User: What surface of the target does this antibody Fv cover? The target is a helix-turn-helix transcriptional regulator from Mycobacteriales, possibly just one domain of it.

Target: MGEVREAVERDDDDDIIRVPEVARMTGAPQGSVRYWDSTGVGPPSFKLQGRRVYRRGAVRRWIEQQEQAAADQRGGGDAA

Starting Fv: VH: DVQLQESGPGLVKPSQSLSLTCTVTGYSITSGYVWNWIRQFPGNELEWMGYIAYDGYIDYNPSLKSRISITRDTSKNQFFLQLNPVTTEDTATYYCARDGNRRNPQPYWGQGTLVTVSA VL: DIKMTQSPSLMSASPGEKVTMTCSASSSVIFVYWYQQKPRSSPKPWIYLVSNLASGVPARFSGSGSGTSYSLTISSMEAEDAATYYCQQGTQLPLTFGAGTKLEIK

Backbone model:
Amino acid sequence: MGEVREAVERDDDDDIIRVPEVARMTGAPQGSVRYWDSTGVGPPSFKLQGRRVYRRGAVRRWIEQQEQAAADQRGGGDAA
Amino acid sequence: DVQLQESGPGLVKPSQSLSLTCTVTGYSITSGYVWNWIRQFPGNELEWMGYIAYDGYIDYNPSLKSRISITRDTSKNQFFLQLNPVTTEDTATYYCARDGNRRNPQPYWGQGTLVTVSA
Amino acid sequence: DIKMTQSPSLMSASPGEKVTMTCSASSSVIFVYWYQQKPRSSPKPWIYLVSNLASGVPARFSGSGSGTSYSLTISSMEAEDAATYYCQQGTQLPLTFGAGTKLEIK
Repeated sequence: MGEVREAVERDDDDDIIRVPEVARMTGAPQGSVRYWDSTGVGPPSFKLQGRRVYRRGAVRRWIEQQEQAAADQRGGGDAA
Repeated sequence: DVQLQESGPGLVKPSQSLSLTCTVTGYSITSGYVWNWIRQFPGNELEWMGYIAYDGYIDYNPSLKSRISITRDTSKNQFFLQLNPVTTEDTATYYCARDGNRRNPQPYWGQGTLVTVSA
Repeated sequence: DIKMTQSPSLMSASPGEKVTMTCSASSSVIFVYWYQQKPRSSPKPWIYLVSNLASGVPARFSGSGSGTSYSLTISSMEAEDAATYYCQQGTQLPLTFGAGTKLEIK
């Protein structure tokens, strides 16, 4: 898809990215990202022509879900 | 059916190299997952040693980083552990393993191989 | 490294008793696994991804938890459940295991 990036910032949610960029986005080492993918618990990934890839937007949404889960947990457990 | 099996010498002398092979059947080690080495000491403590991923990326437990090497031979569908040099503290049962996920929830572990490091 | 602390290290239960053992992480984790090990046997995958029973695991077992606190529960103890149980976190490398809870039948 051709996009113009001049006066209007465009949403890059549809970008196809690989593990190194996922690691940068999450602040995690690449080894952790690969382990998460292996166990199916990380951001959604898929194969594209034999390569494991992600949509940037899916990674963002996954990060938001982790943030929300942490907020919910703080509300439940800290009375002692 | 996915199956993992460890093989290698059961006895190694101190200061030498421990070398083990994990042979995988039923799934290609280049198709997905990370492929782990795990050991269990005589006191039953478990330690993750490292993995090699489907794309060849390798990650090691920092505690072993100066001594460990994990490699693979994709044509034989095998991956390998080398630990060098070893001491008697490396006596353990060594396992290779693949964790499960949501699509394929069953994890697979080898049966384990005991390696004794003794003079 | 995330330290996994299991409690108690040793416990006993009579047949039919409810058993609960815990696994505490030094920082928040998402993905916890449990293994059962009997003497002279390899660890067997028991519970994966916090709460999912591995194939062949009896329905009396359950796993639960979030954040830093996780547990394995047996609703009604059976003699065959006597074993050592290990938890493992799968959130951050290096992967780390608890020291185990040894469960004995009274």

Advisor: Mainly the target's helix from Gly31 to Thr39 and the loop residue Val41, with each chain numbered sequentially. VH lies against the target's Arg34, Tyr35, Ser38 and Thr39, while VL meets its Gly31, Tyr35, Trp36 and Val41. Nothing here is measured; every structure and effect is predicted.

User: How do VL Tyr33→Arg and Leu93→Ala together affect the bound state?

Advisor: They are predicted to destabilise it. Originally VL Tyr33 grazes the target's Tyr35 and Thr39, and VL Leu93 rests on its Gly31. The mutant has no reliable pose, so neither the new charge nor the shorter side chain can be singled out.

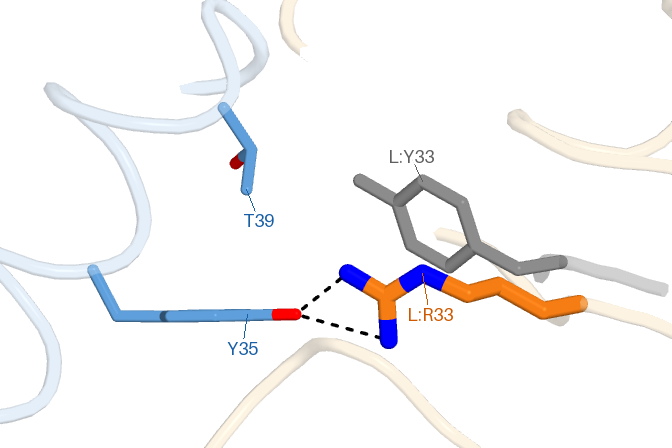
VL Tyr33→Arg near the target's Tyr35 and Thr39, with the old side chain gray, the new one orange and target residues blue. Only one of the repeated predictions is pictured each time, with dashes for its possible hydrogen bonds; only those that persist from model to model count as bonds in the text.

User: Could VH Val34→Ile and Asp55→Glu, with VL Tyr33→Phe and Leu95→Arg, boost binding?

Advisor: No, they likely reduce it in the model. VH Val34 normally sits against the target's Arg34, Tyr35 and Ser38, VH Asp55 forms a salt bridge with that arginine, and VL Leu95 leans on the same tyrosine. The mutant's placement is uncertain, leaving the cause open.

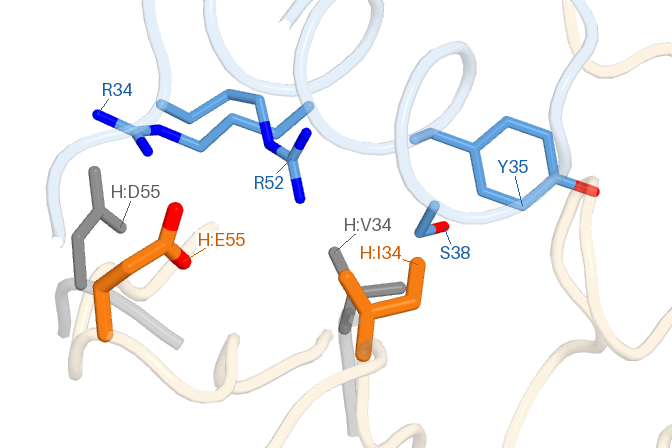
VH Val34→Ile and Asp55→Glu beside the target's Arg34, Tyr35, Ser38 and Arg52.

User: Could VH Tyr51→Phe, Tyr57→Arg, Asn101→Arg and Pro107→Glu give a tighter hold?

Advisor: Yes, the predicted hold is tighter, making this the current lead. The pose shifts. Lacking a hydroxyl, VH Phe51 gives up the hydrogen bond to the target's Gly31 backbone and packs against its Tyr35. VH Arg57 keeps contact with the target's Arg34 and hydrogen-bonds to its Ser38. VH Arg101 preserves the asparagine's contacts, and position 107 stays off the interface. VH Arg102 gains a backbone hydrogen bond with the target's Thr39, while some CDR-H1 contacts disappear. The credit belongs to the whole set.

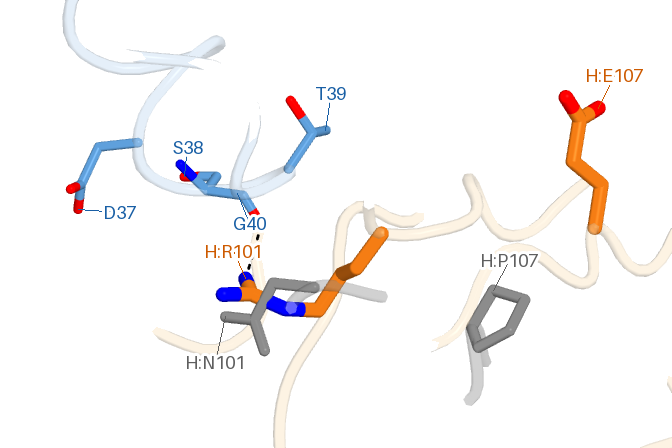
VH Asn101→Arg and Pro107→Glu with the target's Asp37 to Gly40.

User: Would VH Arg101→Lys with VL Gln92→Leu make binding worse or better?

Advisor: Better, by prediction, and both are carried forward. VH Lys101 stays against the target's Thr39 but loses the hydrogen bond to its Ser38 backbone. VL position 92 moves from the target's Pro29 to its Ala28. Leucine may suit that nonpolar spot, though the replacements' effects cannot be separated.

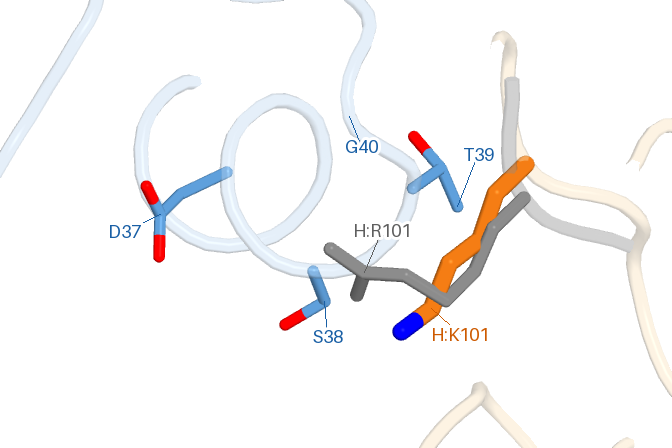
VH Arg101→Lys beside the target's Asp37 to Gly40.

User: Would the VL Leu95→Tyr mutant bind less well than the current lead?

Advisor: Yes, it is expected to bind far less well. The leucine, in CDR-L3, lies against the target's Tyr35, and with tyrosine no dependable pose emerges. A larger, polar-tipped ring may not fit there.

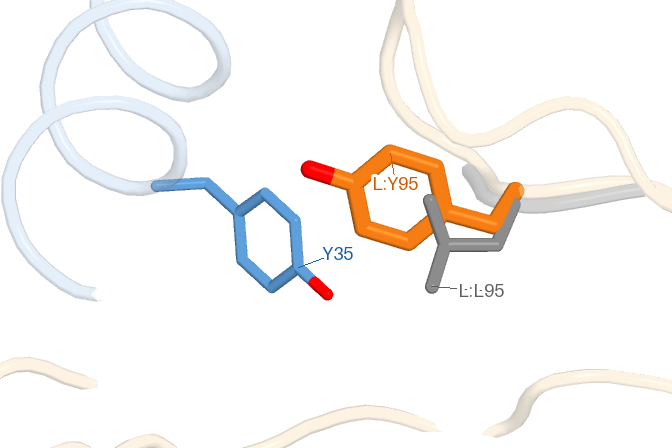
VL Leu95→Tyr next to the target's Tyr35.

User: What does VH Lys101→Asn do to the bound state?

Advisor: It greatly destabilises the modelled complex. This CDR-H3 position still touches the target's Thr39, but VH Arg57 loses a hydrogen bond to the target's Arg34 backbone, and VH Asp99 stops packing on its Tyr35. A long, positive side chain may help organise these neighbours, although the connection is indirect.

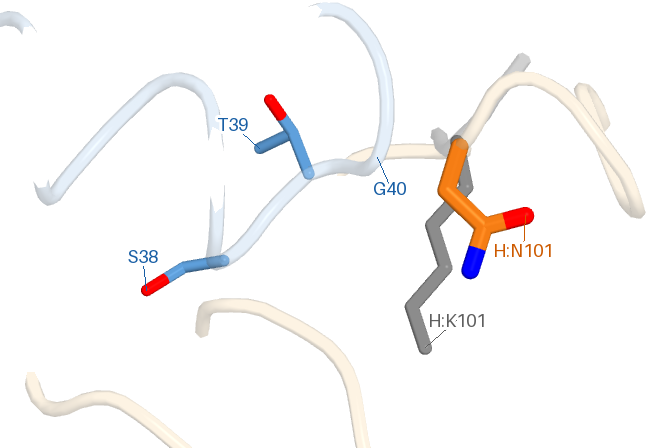
VH Lys101→Asn beside the target's Ser38, Thr39 and Gly40.

User: Could VL Leu49→Arg strengthen binding?

Advisor: No, predicted binding drops sharply. The leucine, in CDR-L2, makes a hydrophobic contact with the target's Val41, whereas the mutant cannot be placed reliably. Valine offers nothing to offset a buried charge, which may be the reason.

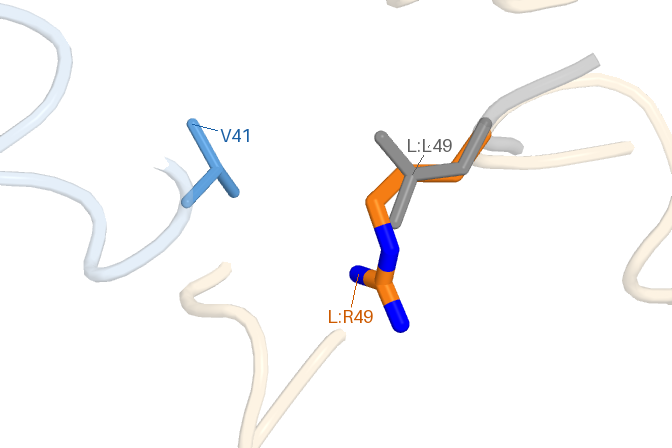
VL Leu49→Arg next to the target's Val41.

User: Could VL Gly90→Arg tighten the hold?

Advisor: Yes, the computed hold is tighter, and this becomes the current lead. The CDR-L3 glycine only brushes the target's Tyr35 and Trp36. Arginine packs against that tyrosine, though VH Asp99 loses its own packing there. It plausibly fills empty space, and a positive group can interact favorably with an aromatic ring.

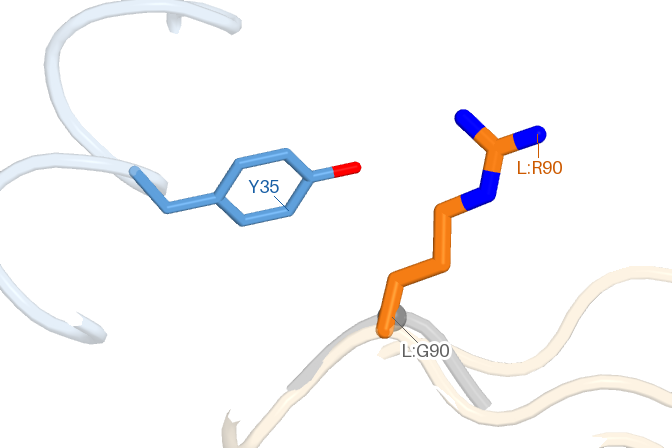
VL Gly90→Arg beside the target's Tyr35.

User: Would VH Phe51→Tyr and Gly100→Val, with VL Ile30→Asn and Leu92→Ile, be worse or better?

Advisor: Worse, according to the prediction. The VH positions contact the target much as before. VL Ile92 reaches the target's Pro29 as well as Ala28, but VL Asn30 largely lets go of its Gln66. Despite gains elsewhere, VH Arg102 loses its backbone bond to the target's Thr39, and VL Leu93 its packing on the target's Ser32. Those losses may matter, but no single replacement can be blamed.

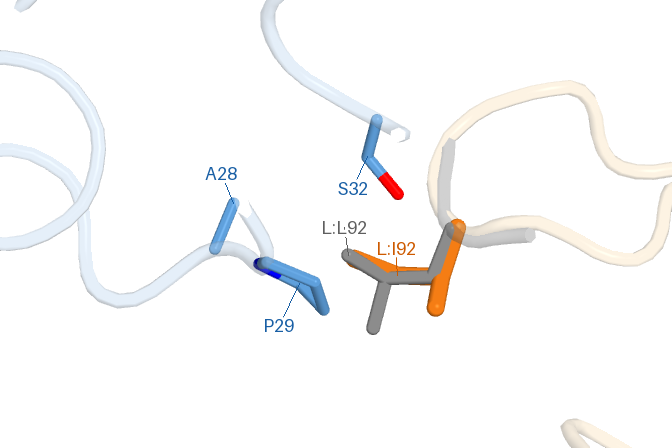
VL Leu92→Ile near the target's Ala28, Pro29 and Ser32.

User: Would the VL Ser51→Tyr mutant bind less well than the current lead?

Advisor: No, about as well in the prediction, so serine stays. It has no lasting contact, whereas tyrosine touches and hydrogen-bonds to the target's Gln73. A bond at this edge may simply replace one with water.

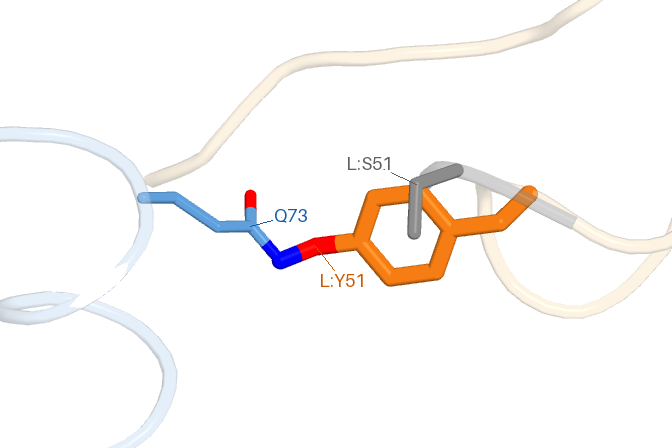
VL Ser51→Tyr beside the target's Gln73.

User: How does VH Tyr54→His affect the bound state?

Advisor: Its predicted stability is essentially unaltered, and tyrosine is retained. This CDR-H2 residue only skims the target's Ser38 and Arg52, and histidine makes no persistent contact, so there seems little to lose.

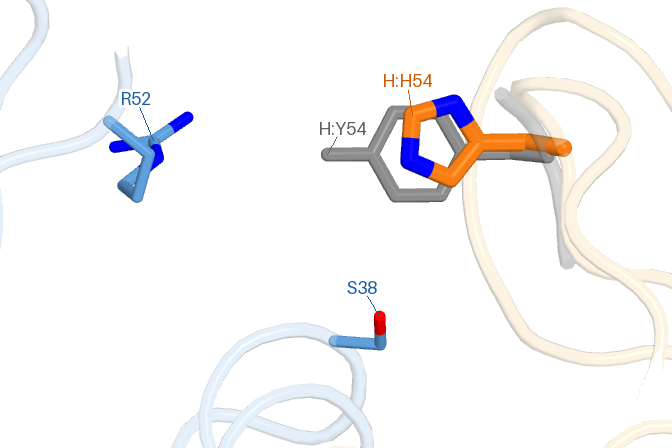
VH Tyr54→His near the target's Ser38 and Arg52.

User: Could VH Tyr54→Arg with VL Phe31→Leu boost binding?

Advisor: No, the model points to much weaker binding. The arginine brings positive charge close to the target's Lys47 and Arg52. VL Leu31 keeps the phenylalanine's contact with the target's Val41 but misses its Trp36. Repulsion, lost aromatic packing or both could be responsible.

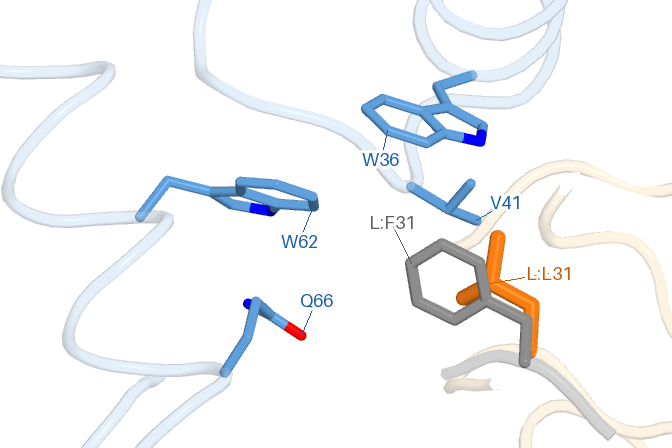
VL Phe31→Leu among the target's Trp36, Val41, Trp62 and Gln66.

User: Could VL Arg90→Lys give a firmer hold?

Advisor: Yes, a firmer hold is predicted, and this is now the current lead. Lysine also lies against the target's Tyr35, while VH Asp99 regains packing there and adds the target's Thr39. The slimmer tip may leave room for the aspartate while keeping the charge.

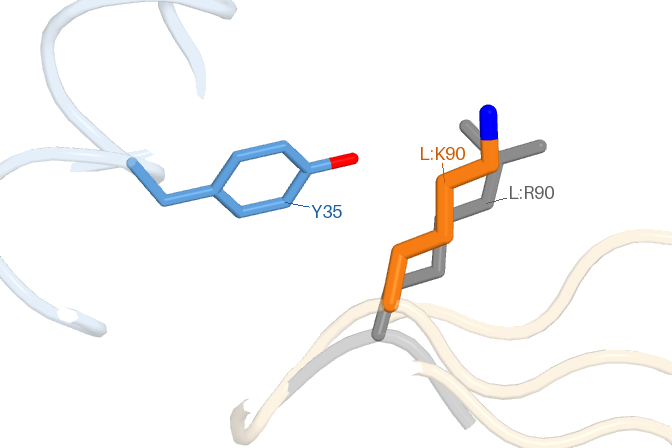
VL Arg90→Lys beside the target's Tyr35.

User: Would VL Phe31→Trp make binding worse or better?

Advisor: Neither, as modelled, so phenylalanine remains. The larger CDR-L1 ring keeps the target's Trp36 and Val41 and adds its Trp62. However, VL Ile30 leaves the target's Gln66 and VL Leu49 leaves its Val41, so gain and loss may cancel.

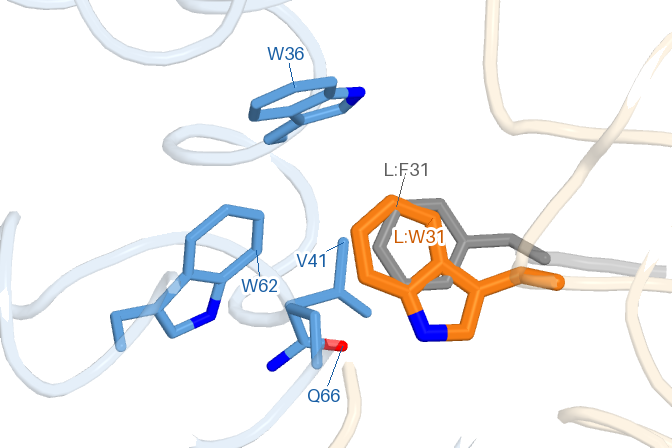
VL Phe31→Trp among the target's Trp36, Val41, Trp62 and Gln66.

User: Would the mutant with VL Tyr33→Arg and Thr91→Asn bind less well than the current lead?

Advisor: Yes, far less well by prediction. VL Arg33 loses the tyrosine's faint contact with the target's Val41, while VL Asn91 keeps the backbone hydrogen bond to its Trp36. VL Leu49, Gly65 and Lys90 lose contacts with the target's Val41, Gln73 and Tyr35, respectively. The new charge may disturb its neighbours, but it never appears alone.

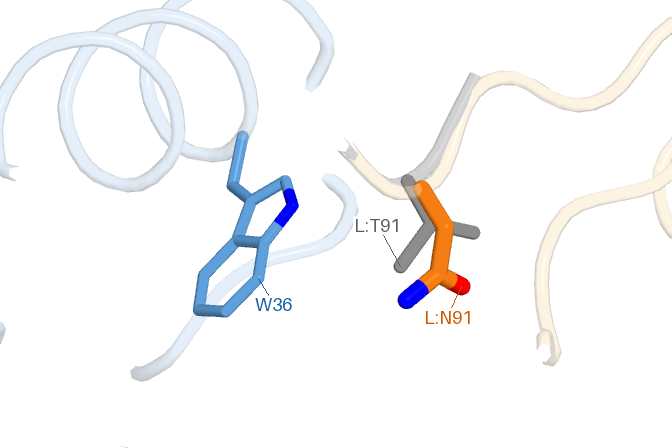
VL Thr91→Asn next to the target's Trp36.

User: Which design comes out best overall?

Advisor: The one with VH Tyr51→Phe, Tyr57→Arg, Asn101→Lys and Pro107→Glu, plus VL Gly90→Lys and Gln92→Leu. It is predicted to bind far better than the start, with a confidently modelled interface.

Final Fv: VH: DVQLQESGPGLVKPSQSLSLTCTVTGYSITSGYVWNWIRQFPGNELEWMGFIAYDGRIDYNPSLKSRISITRDTSKNQFFLQLNPVTTEDTATYYCARDGKRRNPQEYWGQGTLVTVSA VL: DIKMTQSPSLMSASPGEKVTMTCSASSSVIFVYWYQQKPRSSPKPWIYLVSNLASGVPARFSGSGSGTSYSLTISSMEAEDAATYYCQQKTLLPLTFGAGTKLEIK

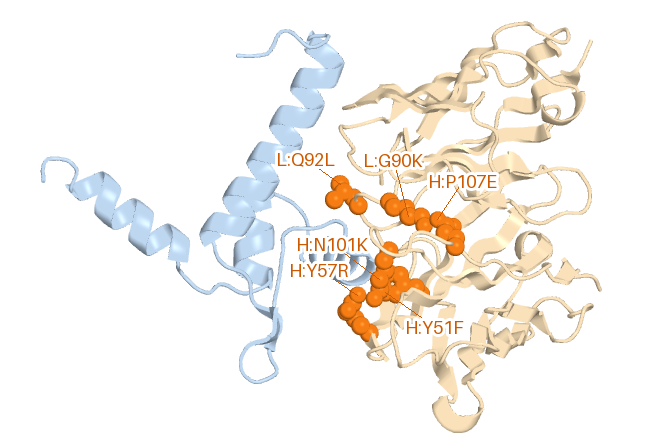
The final complex, with the target pale blue, the binder pale orange and side chains that differ from the start as orange spheres.

User: What does this target want from a binder?

Advisor: The predictions favor enclosing the target's Tyr35 with nonpolar VH Val34 and Phe51 and VL Leu93 and Leu95, alongside hydrogen-bonding VH Asp99 and a long, positive side chain at VL 90, preferably lysine. The target's Trp36 and Val41 suit an aromatic ring at VL 31, with leucine at VL 49 covering the valine. Near the target's Ser38 and Thr39, the favored arrangement has VH Arg57, VH Lys101 and a backbone bond from VH Arg102, while VL Leu92 covers the target's Ala28.

The predictions argue against arginine at VL 49, tyrosine at VL 95 and asparagine at VH 101 in this pose. More tentatively, they disfavor arginine at VL 33 or at VH 54, which sits near the target's positive Lys47 and Arg52. Extra contacts with the target's Gln73 or Trp62 bring no clear predicted gain on their own.